# Side-chain replacements in a minibinder against Ala-tRNA(Pro) hydrolase

The target is Ala-tRNA(Pro) hydrolase from *Phyllobacterium* sp. YR620.

Target sequence: MPKTFDELLQFLDELNIEISTIRHAPVFTVGEAQDLRGQIPGAHTKNLFLKDKKDNFFLVTVDEEAEVDLKTIHSKIGAASRVSFGKPEKLLEYLGLTPGAVSVFGVINDDQHQVRVVLDEGLMQHDTINAHPLSNDATSSIIRDDLLTFLKATGHDPLILKIDGSVPN

Starting binder sequence: MSLKEQAEKIREELMEFAEENDADPLIYKGEMELFFYDEDLDEKKKKKIRKEWKELQDKLEKVLKKQ

A model of the two together, with the target as the first chain:
Amino acid sequence: MPKTFDELLQFLDELNIEISTIRHAPVFTVGEAQDLRGQIPGAHTKNLFLKDKKDNFFLVTVDEEAEVDLKTIHSKIGAASRVSFGKPEKLLEYLGLTPGAVSVFGVINDDQHQVRVVLDEGLMQHDTINAHPLSNDATSSIIRDDLLTFLKATGHDPLILKIDGSVPN
Amino acid sequence: MSLKEQAEKIREELMEFAEENDADPLIYKGEMELFFYDEDLDEKKKKKIRKEWKELQDKLEKVLKKQ
């Protein structure tokens, strides 16, 4: 069974990682997203669950306003082909998530390490990272180094590289 | 029904619409746009679904502006 928010909190607590969480309505408009960004400090993320034609799966975490070039990202992340979005069935199977709630925290469910985590290097310049804590009606803030500790504890060694196409080389 | 209840109902419609169309809402270039899991989905069909999505978003925005 997918882990709950409380189970995520317990996992983080066992690692001595403290997060703060703000509950809110699920966000469906850019105006609502902008309001949350004004209320919650730190970098706000979006998460792309991607696959290649050989069924290698990737979770790409970037700033919510980042521009990700899906036509070319495969060469950067080491995918075997151009990528597409992973289907909801695989999202649920590997990460215990549904569309709208995709987040880096979902890797707590990836017991078999089916998903390669990719983090945008620009995102990782921020001290605090904001992401959904396994549901779309909350946002949790985590210290950048604690996020890396969490990923390692789940058995994920993230690939950190430039993804955001809106940032010049 | 109250404005809060109206907004909640429209959010349920938005979530159901995304799920029914196998799509994920993501911010892209100043919009909360639907990205489809079916890579072979026709572009004309994507455009039609995105238009209906935008209409639901506009309905929600109207209710939120009244609050």
């Amino acid at each position: 069974m997918p882990k709950t928010f409380d189970e995520l909190l317990q996992f983080l607590d066992e690692l001595n990682i403290e997060i703060s969480t703000i509950r809110h309505a699920p966000v469906f408009t850019v105006g609502e997203a902008q309001d949350l960004r004004g209320q919650i400090p730190g970098a706000h993320t979006k998460n792309l669950f991607l696959k290649d034609k050989k069924d290698n799966f990737f979770l790409v975490t970037v700033d919510e306003e980042a521009e990700v070039d899906l036509k070319t990202i495969h060469s950067k992340i080491g995918a075997a082909s151009r990528v597409s979005f992973g289907k909801p069935e695989k999202l649920l199977e590997y990460l215990g998530l549904t569309p709208g709630a995709v987040s880096v925290f979902g890797v707590i469910n990836d017991d078999q390490h089916q998903v390669r985590v990719v983090l945008d290097e620009g995102l990782m310049q921020h001290d605090t990272i904001n992401a959904h804590p396994l549901s779309n009606d909350a946002t949790s803030s985590i210290i950048r180094d604690d996020l890396l500790t969490f990923l390692k504890a789940t058995g994920h060694d993230p690939l950190i590289l430039k993804i955001d196409g809106s940032v010049p080389n | 029904m109250s404005l809060k209840e109206q907004a909640e109902k429209i959010r349920e419609e938005l979530m159901e619409f995304a799920e029914e169309n196998d799509a994920d809402p993501l911010i892209y270039k100043g919009e909360m746009e639907l990205f489809f899991y079916d890579e072979d989905l026709d572009e004309k069909k994507k455009k039609k679904i995105r238009k209906e999505w935008k209409e639901l978003q506009d309905k929600l925005e109207k209710v939120l502006k009244k609050q």

All structures and changes in binding described here are computational predictions, and none was measured.

## R11K, L14V and I27L

In the binder's first helix, Arg11 touches target Ala25 and Phe28, hydrogen-bonds to the Pro26 backbone and forms a salt bridge with Glu32. Binder Leu14 also meets target Phe28, while Ile27, in the first strand, contacts target Glu64 and makes a backbone hydrogen bond to Lys46. The calculation strongly disfavors these replacements and yields no reliable complex. Lysine keeps the charge but may not reproduce arginine's several simultaneous interactions.

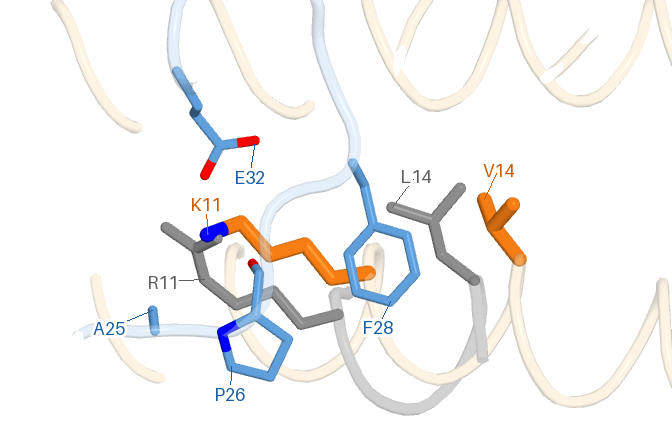
R11K and L14V overlaid on the earlier pose, with old side chains gray, new ones orange and target Ala25, Pro26, Phe28 and Glu32 blue. These views use one predicted model apiece and draw its polar contacts as dashes; only those that persist from model to model count as bonds in the text.

## R11N, L26S and Y28R

Alongside Arg11, this design replaces two first-strand residues: Leu26, which rests on target Phe85, and Tyr28, which grazes target Lys46. Predicted binding is much weaker, with no dependable placement. Lost charge at 11, lost nonpolar surface at 26 and a positive charge near target Lys46 could each contribute.

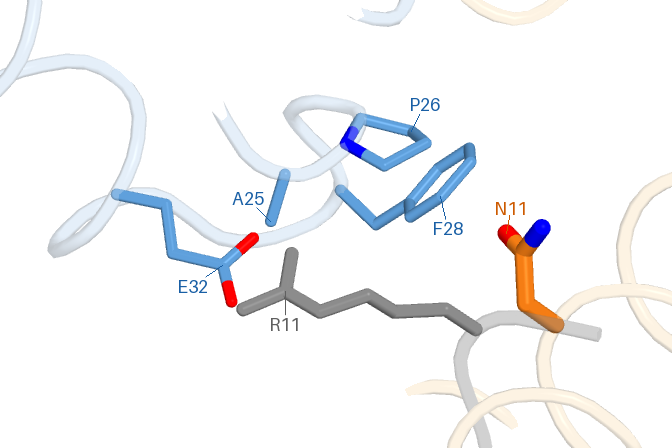
R11N with target Ala25, Pro26, Phe28 and Glu32.

## G30A and M32L

Binder Gly30, in a loop, brushes target Val30, and second-strand Met32 lies across target Val27, Phe28 and Thr29. Predicted affinity decreases sharply. Ala30 makes only glancing contacts, Leu32 retains just Phe28, and binder Glu39 loses its hydrogen bond to target Ser84. Leucine's shape may fit this patch poorly, or the added methyl at 30 may shift the loop.

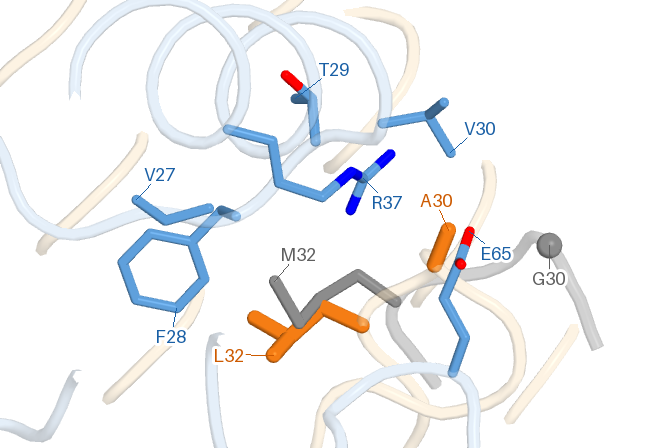
M32L and G30A with target Val27, Phe28, Thr29 and Val30.

## F36V and D38S

Second-strand Phe36 and loop residue Asp38 only skim target Phe85 and Lys87, respectively. The modelled interaction gets much weaker. Val36 still skims Phe85, Ser38 has no stable partner, and small gains and losses appear elsewhere. The contacts do not explain so large an effect.

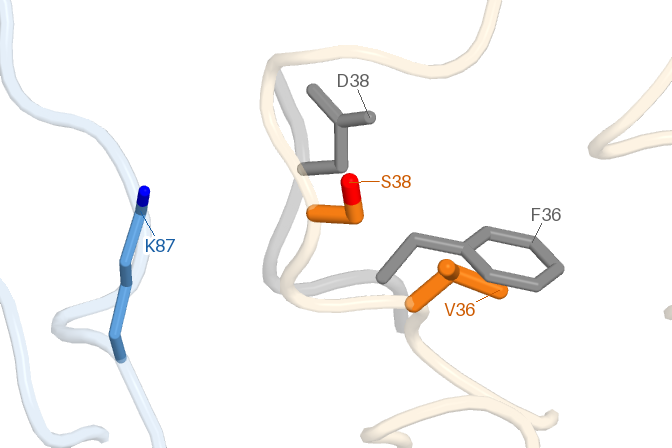
F36V and D38S with target Lys87.

## R11H and I27N

This design alters Arg11, the partner of target Pro26 and Glu32, and Ile27, the partner of target Lys46 and Glu64. Predicted affinity is far lower, and the binding pose is uncertain. Histidine is shorter than arginine and mostly neutral, so it probably cannot sustain the salt bridge, while asparagine removes nonpolar bulk from the strand.

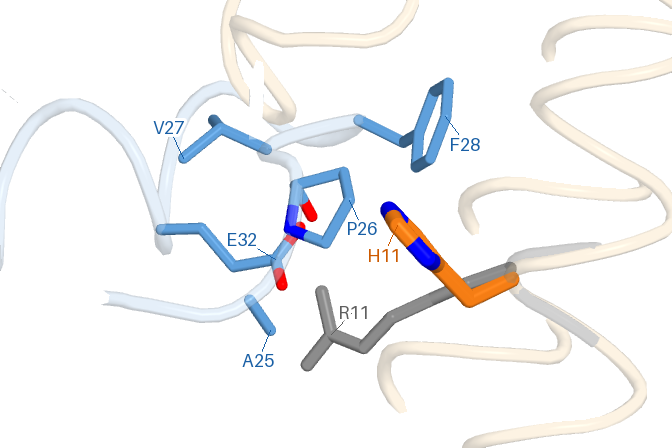
R11H overlaid on the earlier pose, with target Pro26, Phe28 and Glu32.

## I27V and E39D

Ile27 is shortened by one carbon, as is Glu39, a binder loop residue that hydrogen-bonds to target Ser84. Predicted binding is weaker. Val27 still touches target Glu64 and Asp39 still touches Ser84, but the hydrogen bonds to Lys46 and Ser84 are gone. Asp39 may lack the reach, and Val27 may seat the backbone differently.

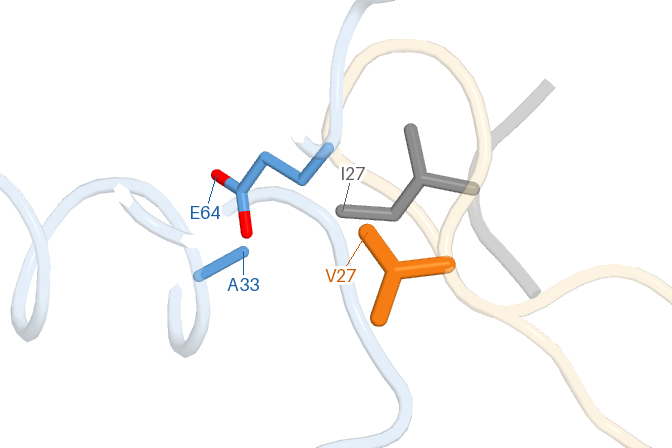
I27V with target Ala33 and Glu64.

## D22R and M32I

Binder Asp22, in a loop, has no lasting target contact, whereas Met32 covers target Val27, Phe28 and Thr29. Predicted affinity increases, and this becomes the working design. Arg22 lies against target Pro88 and forms a salt bridge with Glu89, and Ile32 keeps methionine's partners. The new charge pair is a plausible cause, although isoleucine's preference for strands may also help.

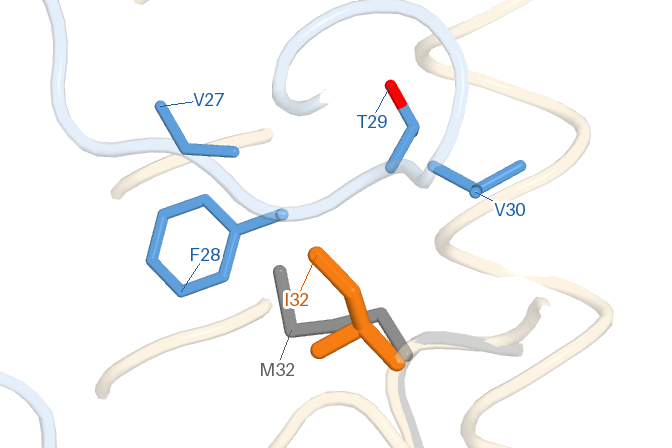
M32I with target Val27, Phe28, Thr29 and Val30.

## R22A and I32M

These replacements remove the arginine that meets target Pro88 and Glu89 and restore methionine over target Val27 to Thr29. Predicted affinity is lower than for the working design. Ala22 makes no persistent contact, while Met32 touches the same residues as isoleucine. This fits a useful role for Arg22 without separating the two positions.

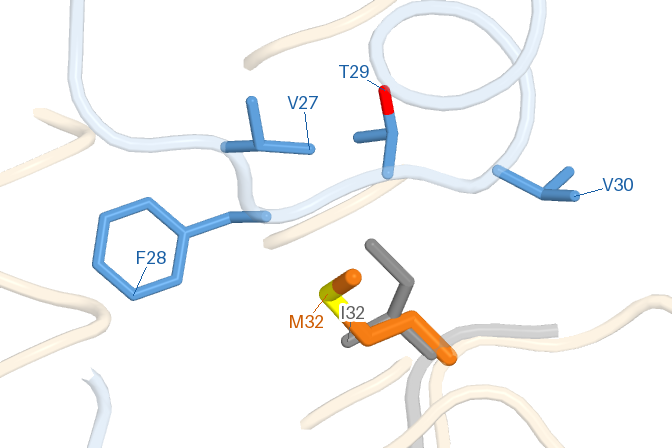
I32M with target Val27, Phe28, Thr29 and Val30.

## A23T and I27Q

In the first strand, Ala23 lightly touches target Pro99, and Ile27 engages target Lys46 and Glu64. The calculation heavily disfavors the pair. Thr23 remains marginal, Gln27 loses both the backbone hydrogen bond and close packing, and binder Pro25 leaves target Gly100. A flexible polar side chain at 27 may hold the strand less firmly against the target.

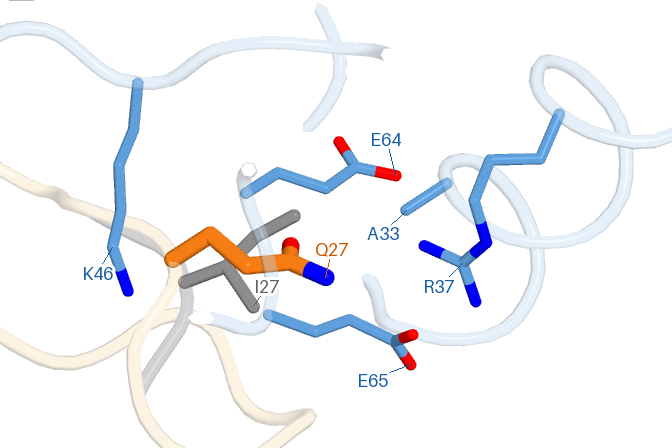
I27Q with target Ala33, Lys46 and Glu64.

## I27V, I32P and L64V

Ile27 and Ile32 are replaced together with Leu64, which leans on target Glu32 from the binder's second helix. Predicted affinity falls steeply. Val27 again lacks the hydrogen bond to target Lys46, Pro32 trades target Val27 for Val30, and Val64 scarcely reaches Glu32. Proline has no backbone NH and may distort the strand; contacts gained elsewhere do not compensate.

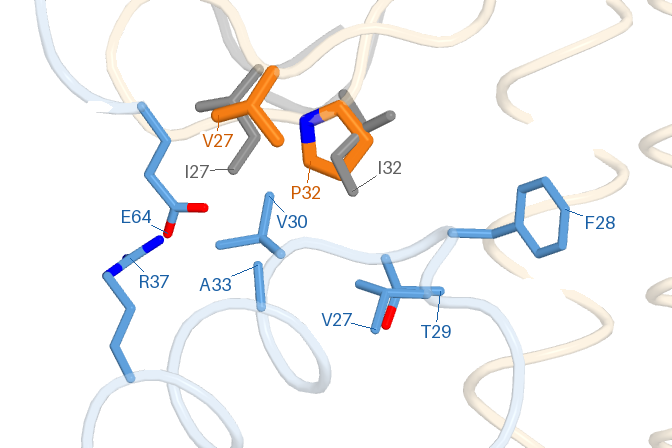
I32P and I27V with target Val27, Phe28, Thr29, Val30 and Glu64.

## L14E, D24L and Y37S

Binder Leu14 touches target Phe28, and first-strand Asp24 contacts target Pro99 and hydrogen-bonds to the Gly100 backbone. Loop residue Tyr37 spans target Phe85 to Pro88, plus Pro99. The modelled interaction gets weaker. Glu14 still meets Phe28, Leu24 gains Phe85 but loses the hydrogen bond, and Ser37 keeps only Phe85 and Lys87. Binder Arg11 also loses its bond to target Pro26. Reduced ring packing and fewer hydrogen bonds probably both matter.

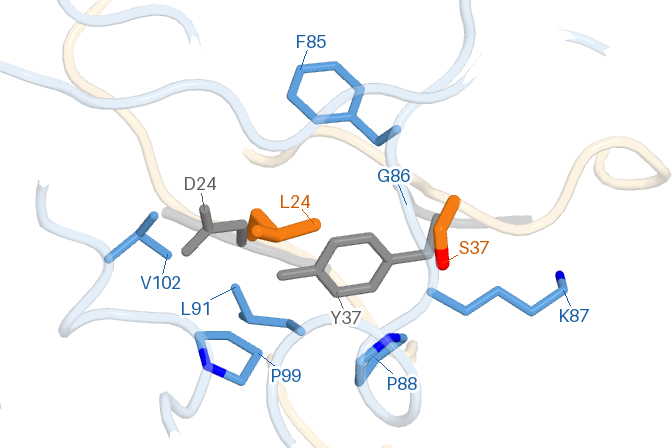
Y37S and D24L with target Phe85, Lys87, Pro88 and Pro99.

## M15W, P25L and Q57L

First-helix Met15 sits against target Phe28, first-strand Pro25 touches target Gly100, and second-helix Gln57 hydrogen-bonds to the Phe28 backbone. Predicted binding is far weaker, and no trustworthy complex emerges. Tryptophan may crowd the site, and a leucine side chain cannot supply glutamine's hydrogen bond.

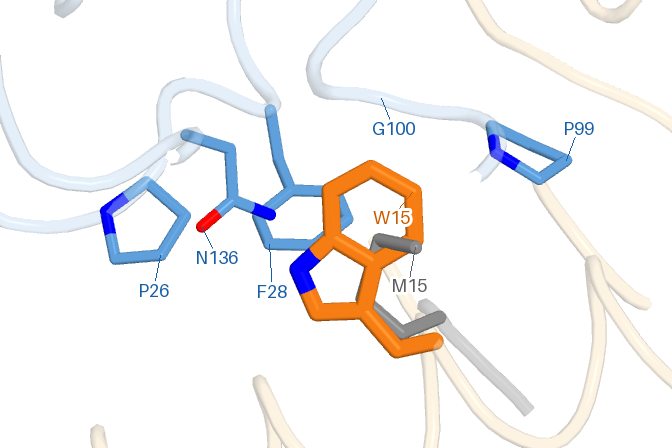
M15W with target Pro26, Phe28, Pro99 and Asn136.

## L14M and K47E

Binder Leu14 borders target Phe28, while second-helix Lys47 has no regular target partner. Predicted affinity decreases. Met14 keeps the Phe28 contact and Glu47 gains none, so the contacts leave the decrease unexplained.

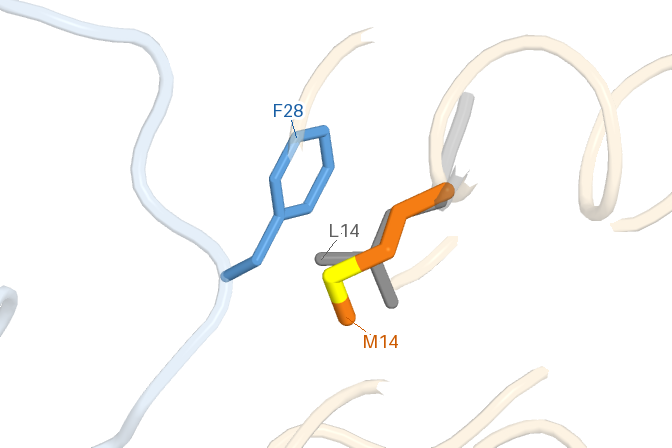
L14M with target Phe28.

## R11Q and Y37F

Arg11 bridges target Pro26 and Glu32, and Tyr37 covers the target surface around Phe85, Pro88 and Pro99. The calculation disfavors this design. Gln11 keeps Phe28 but loses Ala25 and Pro26, and a neutral hydrogen bond to Glu32 replaces the salt bridge. Phe37 retains much of tyrosine's packing and makes a backbone hydrogen bond to target Lys87, making position 11 the likelier cause.

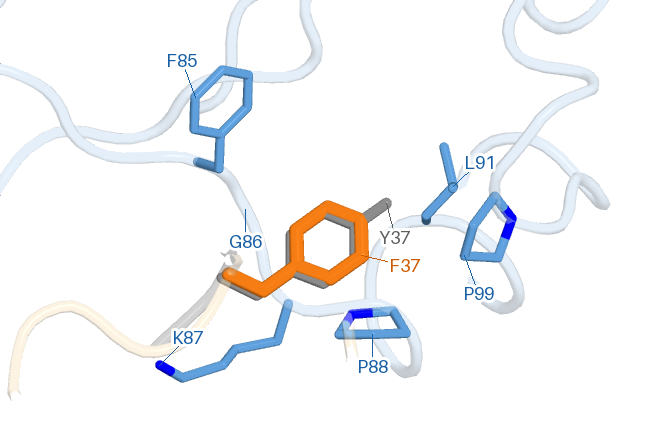
Y37F with target Phe85, Lys87, Pro88 and Pro99.

## R11M, F35E and Y37F

Arg11 and Tyr37 change again, now with second-strand Phe35, which lies against target Phe85. Predicted affinity is much lower, without a credible pose. Methionine cannot form the salt bridge to target Glu32, and Glu35 would put a charge against an aromatic surface.

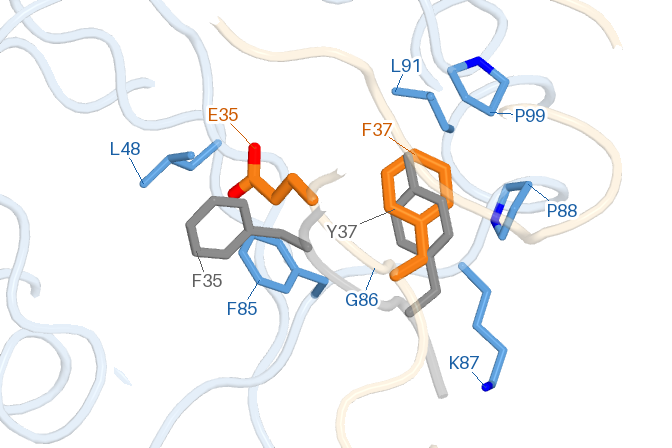
Y37F and F35E with target Leu48, Phe85, Pro88 and Pro99.

## A23K, I32N and E39D

In the working design, Ala23 grazes target Pro99, Ile32 covers target Val27 to Thr29, and Glu39 bonds to target Ser84 and Lys51. The modelled interaction weakens greatly, leaving the binder's position unresolved. Polar Asn32 probably suits its largely nonpolar patch poorly, and Asp39 may fall short of its partners.

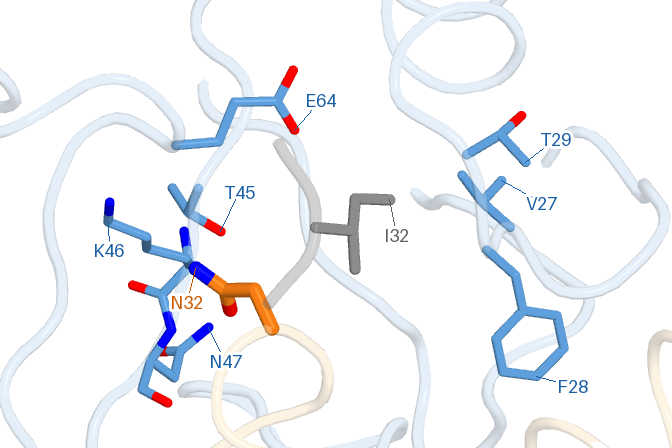
I32N overlaid on the earlier pose, with target Val27, Phe28 and Thr29.

## M15Q, D24E and I27L

Binder Met15 contacts target Phe28, Asp24 engages target Pro99 and Gly100, and Ile27 meets target Lys46 and Glu64. Predicted binding is stronger, and all three replacements are kept. Gln15 still touches Phe28 and adds hydrogen bonds to target Asn136 and the Pro99 backbone. Glu24 and Leu27 preserve their predecessors' interactions, and binder Arg11 gains packing on target Pro26. The new bonds from Gln15 are the likeliest explanation, though no design tests it alone.

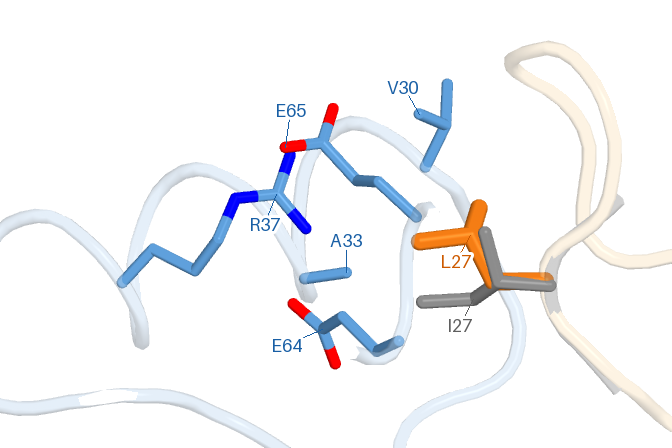
I27L with target Val30, Ala33 and Glu64.

## The resulting binder

The best design carries M15Q, D22R, D24E, I27L and M32I. Its modelled interface is confident, and its predicted affinity is far higher than that of the starting binder.

Final binder sequence: MSLKEQAEKIREELQEFAEENRAEPLLYKGEIELFFYDEDLDEKKKKKIRKEWKELQDKLEKVLKKQ

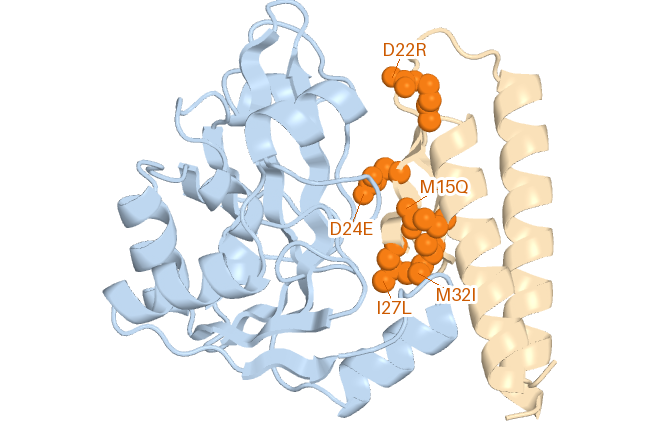
The whole complex, with the target pale blue, the binder pale orange and side chains that differ from the start as orange spheres.

## What the predictions favor

Because replacements come in groups, preferences at single positions are inferences. The predictions favor enclosing target Phe28 with binder Leu14, Gln15, Ile32 and Trp53, while Arg11 and Gln57 hydrogen-bond to the nearby target backbone. Arginine at 11 also pairs with target Glu32, and every design replacing it is disfavored. Glutamine at 15 combines packing with hydrogen bonding.

Around target Phe85, the models favor nonpolar Leu26 and Phe35 and an aromatic ring at 37. Position 27 suits leucine or isoleucine, which preserve the backbone bond to target Lys46. At the edges, the favored binder has arginine at 22 for target Glu89, an acidic residue at 24 for the Gly100 backbone, and glutamate at 39 to reach Ser84.

The calculations argue against valine or polar residues at 27, leucine, proline or asparagine at 32, aspartate at 39, and small or charged residues in place of those covering target Phe85.